Designing a nanobody against a Paenibacillus phage ABA sandwich domain

How does a small antibody hold a surface that mixes acidic side chains with greasy ones, spread over helices and loops? Burying a nonpolar group can be rewarding, but burying a charge is costly unless it finds a partner. That is the problem posed by this site on a phage ABA sandwich domain-containing protein from Paenibacillus. All structures and outcomes here are computed predictions rather than measurements.

Target sequence: MTQVQNMTDQQLNRALAVLMYNARVCGRDTDSRVVIMGDFGEYNTHPLTGGWRTAVWRATEEEAWADIPNYSGDPAASLEVQAAAIAKDVDAYLSNLFDETCDPDKPIWTSKVVGRMMTASHRERAMAAYQVLKDHTATGYA

Starting nanobody (VHH): QVQLVETGGGLVQPGGSLRLSCTASGFDFSTVHMTWYRQAPGKQRELVAVIRSRTDKANYTDSVRGRFTISRDNTKNMVYLQMNSLKPEDTAVYYCNVLFSDSWGQGTQVTVSS

In silico complex, binder last:
């Protein structure tokens, strides 16, 4: 939790792209870079565009990474990672989202807590989802 | 299968103390926040306390703040509620749960006689 709060938006977005889709840089020439995302068919596949053939090749790795989904700032991308985290472990996701949205020093009322969580920012959702997806990768739940 | 078993309830005089215990199984205890709820006759179940999974921070409803202490032991998958300075209005069935979960145990009755 504390570690994820210190991540920049770009660090968080990159980490989520890795966890969701095994995102990695691919080069075509000495100065052409693209981030490949996909579980299978590792090149020529981009999950958000239906294929990488329409992707824009960039001169540098940093420019290529800028094309990944903005999980921390885009509504649709944030909901995608939320859905993935919920599918993995809804209870852990909700615990993490509570931490990102609710003040631990104030009284807890169910409707107020739910309301605040329902209005969580895109970054708050992305941070909560990251912890779930990271924990499932690191622990190897059997 | 999520299982939650609450123990430690009983009859106590006003001003007395009780310690409730909750044994949890069937899920990854260390990654979730744990709670105590209570339900008095004829009332809706209400959240009493929350303890976070990754910190030592707890939060309490106003009516119990300063009197109740929630704690957890991740090595034993247990949650506790130390209840001090008990009042008749604390009389209820007490339930532990994962925050926002709908998987309930039988609860444990606490009765504070007036």
């Amino acid at each position: 939790m504390t570690q994820v709060q210190n991540m920049t938006d770009q660090q968080l977005n990159r980490a989520l792209a890795v966890l969701m889709y095994n995102a990695r840089v691919c080069g075509r020439d000495t100065d052409s870079r693209v981030v490949i995302m996909g579980d299978f068919g590792e090149y020529n596949t981009h999950p958000l565009t239906g294929g990488w053939r329409t992707a824009v090749w960039r001169a540098t790795e940093e420019e290529a990474w800028a094309d990944i989904p903005n999980y921390s700032g885009d509504p649709a991308a944030s909901l995608e990672v939320q859905a993935a985290a919920i599918a993995k472990d809804v209870d852990a996701y909700l615990s993490n989202l509570f931490d990102e949205t609710c003040d631990p020093d104030k009284p807890i009322w169910t409707s107020k807590v739910v309301g605040r969580m329902m209005t969580a920012s895109h970054r708050e959702r992305a941070m909560a989802a990251y912890q779930v997806l990271k924990d499932h990768t690191a622990t190897g739940y059997a | 299968q999520v299982q939650l078993v609450e123990t430690g309830g009983g009859l106590v005089q006003p001003g007395g103390s009780l310690r409730l215990s909750c044994t949890a199984s069937g899920f990854d205890f260390s990654t979730v926040h744990m709670t105590w709820y209570r339900q008095a006759p004829g009332k809706q179940r209400e959240l009493v306390a929350v303890i976070r999974s990754r910190t030592d921070k707890a939060n309490y409803t106003d009516s119990v703040r300063g009197r109740f202490t929630i704690s957890r032991d991740n090595t034993k998958n247990m949650v506790y509620l130390q209840m001090n300075s008990l009042k008749p209005e604390d009389t209820a069935v007490y339930y532990c749960n994962v925050l926002f979960s709908d998987s309930w145990g039988q609860g444990t009755q606490v009765t504070v006689s007036s």

Residues are numbered sequentially along each chain, not by an antibody scheme. Every edit is to the binder, and each variant is made from, and compared with, the best design so far.

1. Q: Would p.Asp28Phe be a gain or a loss for predicted binding? A: A gain, and it is kept. In CDR1, Asp28 has no steady contact with the target, whereas Phe28 rests against target His136 and Tyr141. Binder Thr31 also reaches target Asp135, while binder Arg52 loses some packing against target Asp99. The ring probably helps by covering aromatic surface that a short acid leaves unused.

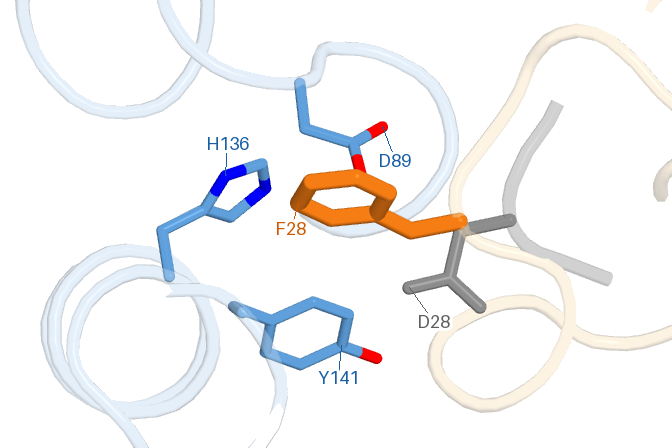
The p.Asp28Phe edit near target Asp89, His136 and Tyr141, with the old side chain gray, the new one orange and target residues blue. Here and below, any dashes link polar atoms that lie close in one sampled model; the description keeps to bonds found in a majority of the models.

2. Q: Consider p.Asn59Tyr. Does it raise, lower or preserve predicted binding? A: It roughly preserves it, so Asn59 stays. This CDR2 asparagine hydrogen-bonds to the backbone of target Pro104. Tyrosine instead lies along the target loop from Asp105 to Ile108, and the broader contact seems only to repay the lost bond.

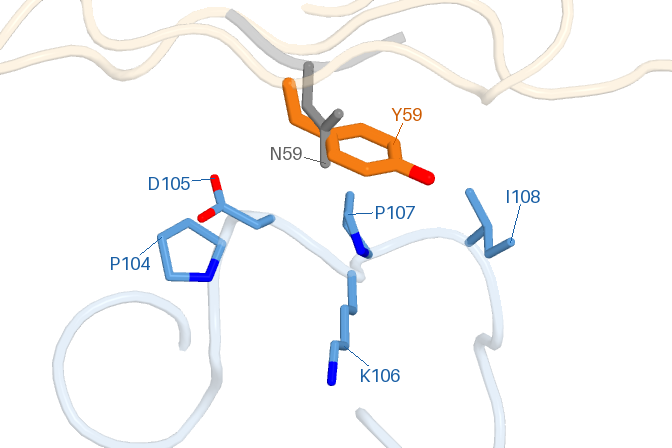
The p.Asn59Tyr edit beside the target loop from Pro104 to Ile108.

3. Q: Is the variant with p.His33Tyr and p.Arg54Gly predicted to outperform the best design so far? A: No, it falls far behind, with no reliable placement on the target. His33 in CDR1 had hydrogen-bonded to target Ser95 and Asp99, and Arg54 in CDR2 to target Gln131. Tyrosine may be too long for the histidine's niche, and glycine has no side chain to offer, but the two effects cannot be separated.

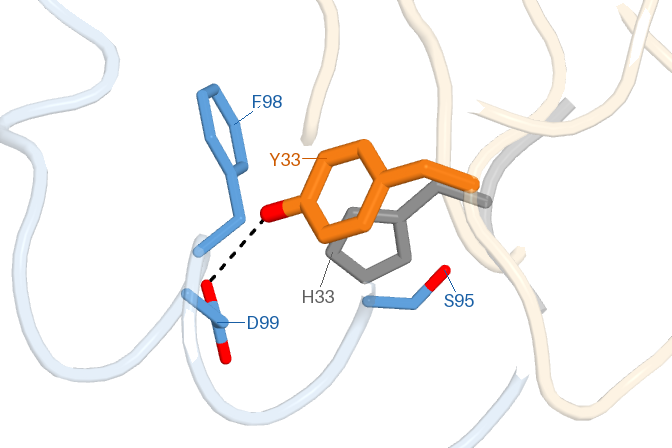
The p.His33Tyr edit with target Ser95, Phe98 and Asp99.

4. Q: If p.Val32Ile were the only difference, would predicted binding remain the same? A: No, it would decrease. Either side chain at this CDR1 position touches target Asp91 and Ala92. With isoleucine, however, binder His33, Leu47 and Leu99 lose packing against target Asp99, Ile108 and Phe98, respectively. An extra methylene in a snug spot may nudge the whole binder aside.

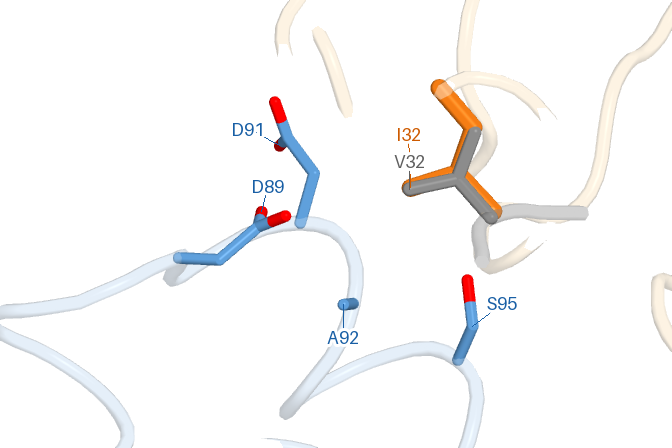
The p.Val32Ile edit near target Asp91, Ala92 and Ser95.

5. Q: Would p.Val32Asn with p.Phe100Trp be a gain or a loss for predicted binding? A: A large loss, leaving the docking uncertain. Val32 had fitted against target Asp91 and Ala92, and Phe100 in CDR3 against the nonpolar target patch of Leu94, Phe98 and Met117. Asparagine brings polarity to one contact and tryptophan brings bulk to the other. Either or both could be responsible.

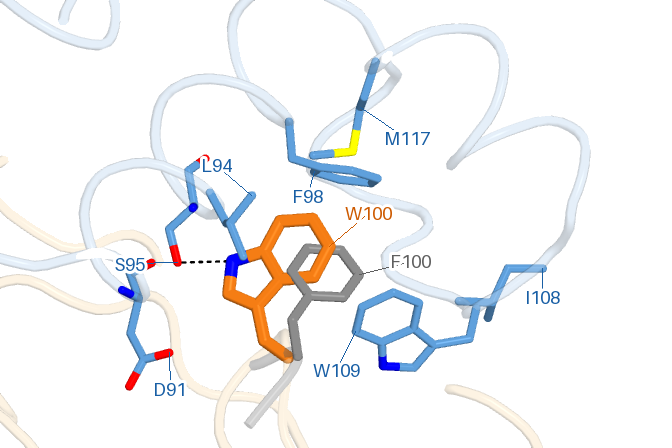
The p.Phe100Trp edit among target residues including Leu94, Phe98 and Met117.

6. Q: Consider p.Arg54Asn. Does it raise, lower or preserve predicted binding? A: It lowers it. Arg54 hydrogen-bonds to target Gln131, while Asn54 finds no lasting partner. Binder Arg52 regains packing on target Asp99, without making up the difference. Polarity alone seems insufficient without arginine's reach or charge.

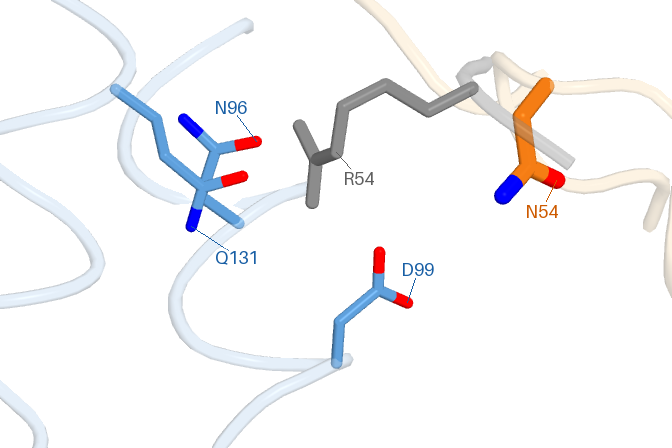
The p.Arg54Asn edit with target Asn96, Asp99 and Gln131.

7. Q: Is the p.Arg52Glu variant predicted to outperform the best design so far? A: No, it does far worse, and no dependable binding mode emerges. Arg52 in CDR2 forms a salt bridge with target Asp99 and leans on target Pro104. Glutamate would put a negative charge near that aspartate, so repulsion is a likely cause.

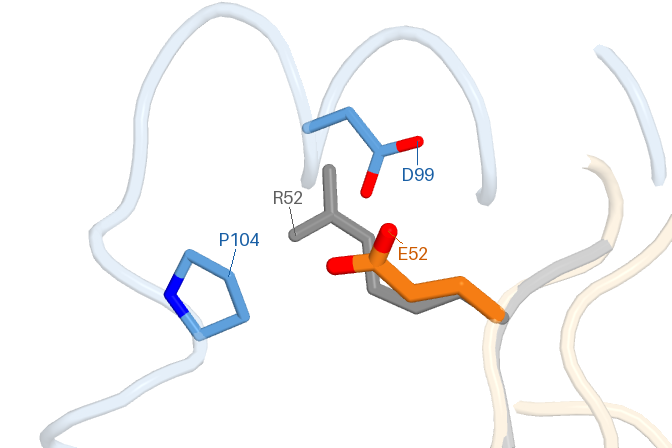
The p.Arg52Glu edit beside target Asp99 and Pro104.

8. Q: If p.Asn59Glu were the only difference, would predicted binding remain the same? A: No, it would fall. The hydrogen bond to the backbone of target Pro104 disappears, and glutamate only grazes that loop and target Trp109, although binder Arg52 gains contact with target Phe98. A carboxylate cannot donate a hydrogen bond as the amide does, and it may be unwelcome near target Asp105.

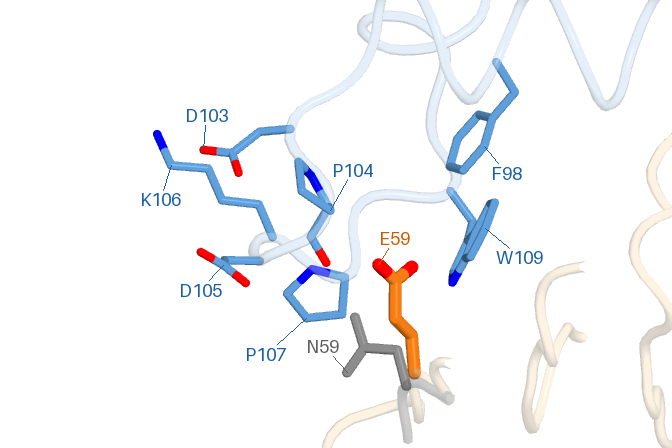
The p.Asn59Glu edit near target Pro104, Asp105, Lys106 and Trp109.

9. Q: Would p.Arg52Leu with p.Ser101Lys be a gain or a loss for predicted binding? A: A gain, and both edits carry forward. Leu52 gives up the salt bridge to target Asp99 but still sits against target Pro104. In CDR3, Ser101 only brushed target Asp91, whereas Lys101 packs against it and forms a salt bridge. Neither edit can be credited alone, but the Arg52 bridge is dispensable in this combination.

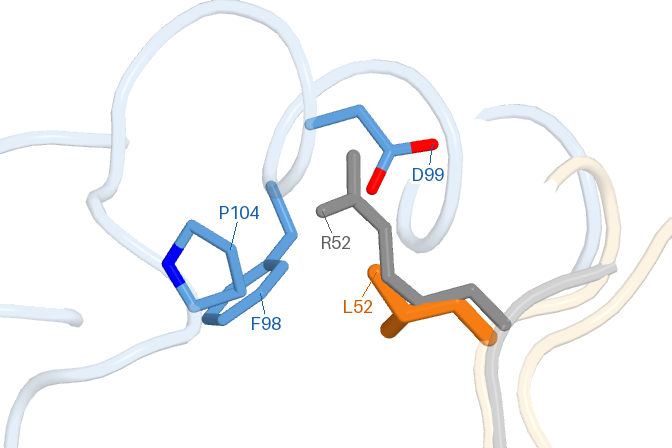
The p.Arg52Leu edit with target Phe98, Asp99 and Pro104.

10. Q: Consider p.Thr31Ile. Does it raise, lower or preserve predicted binding? A: It raises it, and the edit is kept. In CDR1, Thr31 touches target Asp135, and Ile31 extends the contact to target Ala92. Nearby, the backbone of binder Phe27 gains a hydrogen bond to target Tyr141, and binder Phe28 reaches target Thr139. The larger nonpolar side chain may fill a gap and settle the loop.

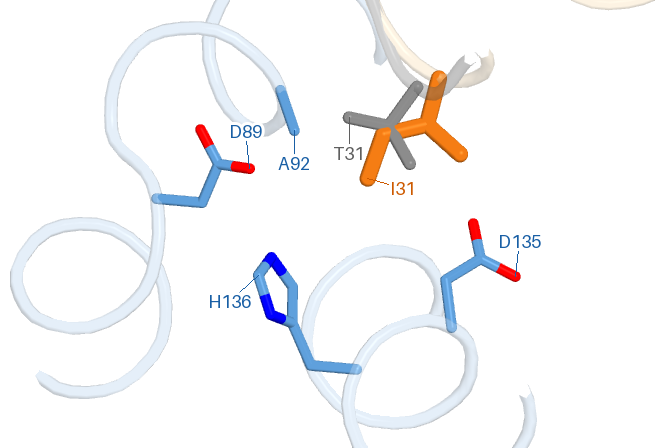
The p.Thr31Ile edit near target Ala92, Asp135 and His136.

11. Q: Is the variant with p.Asn59Ile and p.Phe100His predicted to outperform the best design so far? A: No, it trails by a wide margin and has no convincing position on the target. Isoleucine cannot make Asn59's hydrogen bonds, which now reach the backbone of target Pro104 and Lys106. Histidine offers a smaller, more polar ring to target Leu94, Phe98 and Met117. Since tyrosine was tolerated at 59, suspicion leans toward position 100, but neither edit is tested alone.

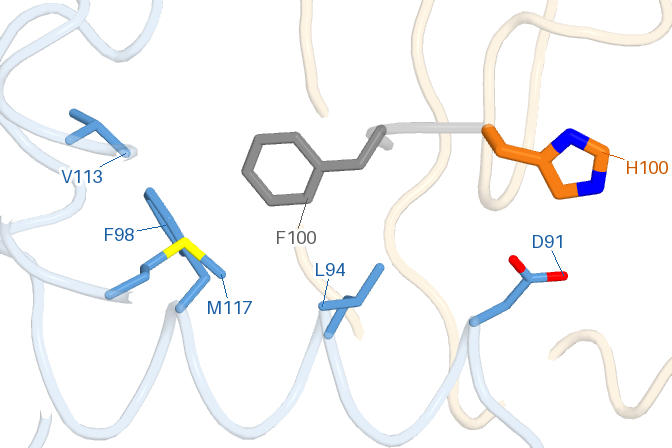
The p.Phe100His edit, laid onto the earlier design's pose, with target Leu94, Phe98 and Met117.

12. Q: If p.Arg54Leu were the only difference, would predicted binding remain the same? A: No, it would decrease. Arg54 now has both a hydrogen bond to target Gln131 and a salt bridge to target Asp135. Leucine holds no steady contact, and binder Phe28 also slips off that aspartate. As with asparagine, a shorter, neutral side chain appears unable to engage these partners.

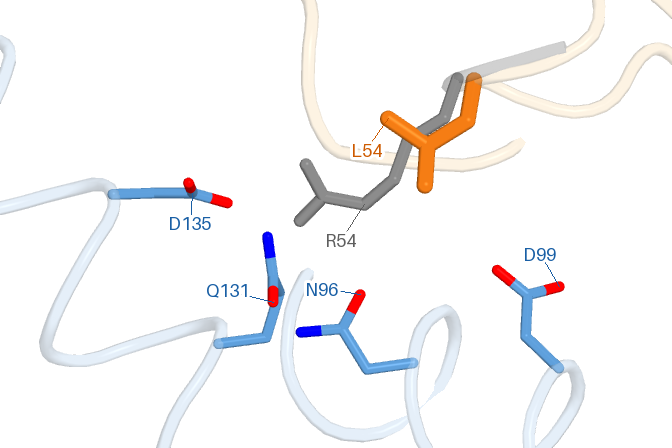
The p.Arg54Leu edit near target Gln131 and Asp135.

13. Q: Would p.Val32Ser be a gain or a loss for predicted binding? A: A large loss, with no trustworthy docked structure. Serine is smaller and more polar than the valine that nestles against target Asp91 and Ala92. Together with the isoleucine result, this suggests a spot that demands both nonpolar character and a close size match.

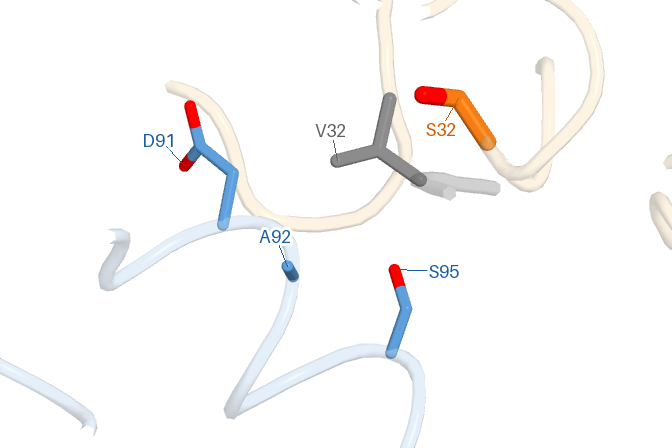
The p.Val32Ser edit with target Asp91, Ala92 and Ser95.

14. Q: Consider p.Phe28Leu with p.Lys57Leu. Do they raise, lower or preserve predicted binding? A: They lower it. Leu28 retains Phe28's contacts with target His136 and Tyr141 but drops those with Asp135 and Thr139. In CDR2, Lys57 had touched target Pro104 and formed a salt bridge with target Asp105, and Leu57 does neither. Both positions shed contacts, so the cost cannot be assigned to just one.

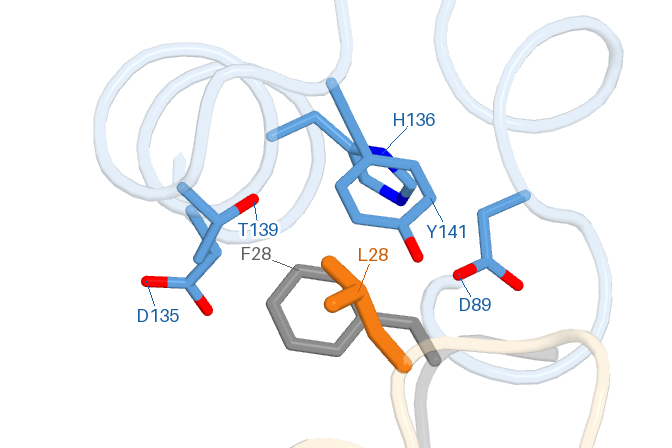
The p.Phe28Leu edit near target Asp135, His136, Thr139 and Tyr141.

15. Q: Is the p.Phe27Trp variant predicted to outperform the best design so far? A: No, it does far worse. The backbone hydrogen bond from this CDR1 position to target Tyr141 vanishes, as do binder Phe28's contact with target Asp135 and binder Arg54's bond to target Gln131. Phe27 binds through its backbone, so the contacts do not directly explain a side-chain effect. The larger ring may reshape the loop.

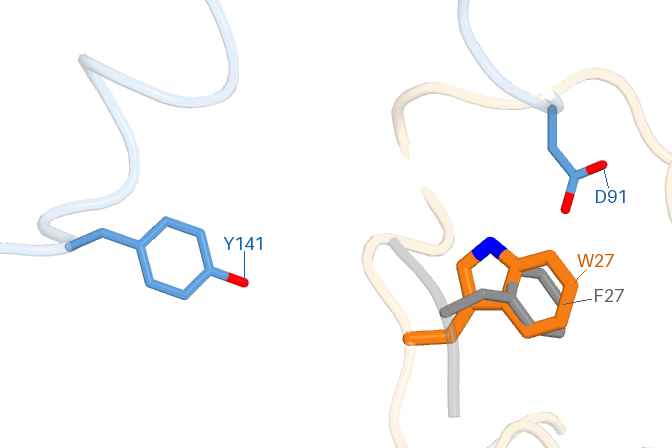
The p.Phe27Trp edit with target Asp91 and Tyr141.

The best design overall comes from variant 10 and carries p.Asp28Phe, p.Thr31Ile, p.Arg52Leu and p.Ser101Lys. It is predicted to bind far better than the starting nanobody, with a confidently modelled interface.

Final sequence: QVQLVETGGGLVQPGGSLRLSCTASGFFFSIVHMTWYRQAPGKQRELVAVILSRTDKANYTDSVRGRFTISRDNTKNMVYLQMNSLKPEDTAVYYCNVLFKDSWGQGTQVTVSS

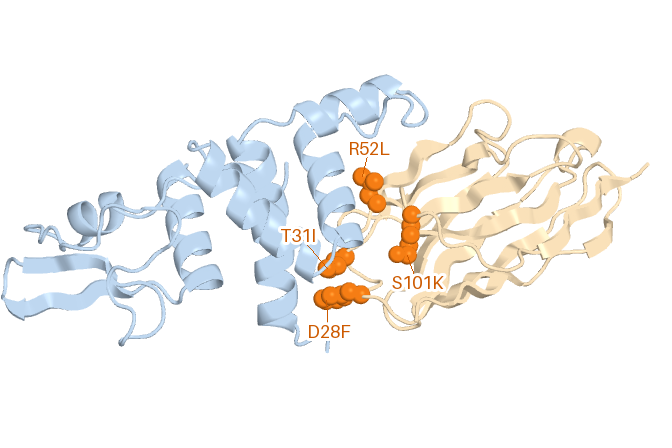
The whole final complex, with the target pale blue, the binder pale orange and side chains that differ from the start as orange spheres.

What does this target want from a binder? The predictions favor a closely fitted, largely nonpolar CDR1: Phe28 against target His136 and Tyr141, Ile31 and Val32 around target Ala92, and phenylalanine retained at 27. Binder His33 bonds to target Ser95 and Asp99, and Phe100 covers target Leu94, Phe98 and Met117, though both were changed only alongside other edits. Along the target's Pro104 to Trp109 loop, the favored design places nonpolar Leu47, Val50 and Leu52, plus Asn59, where tyrosine does about as well.

Long, positive binder side chains meet the target's acids: Arg54 with Asp135, Lys57 with Asp105 and Lys101 with Asp91, the evidence being clearest for Arg54. The predictions argue against glutamate at binder positions 52 or 59, shorter neutral residues at 54, larger or polar residues at 32, and tryptophan at 27.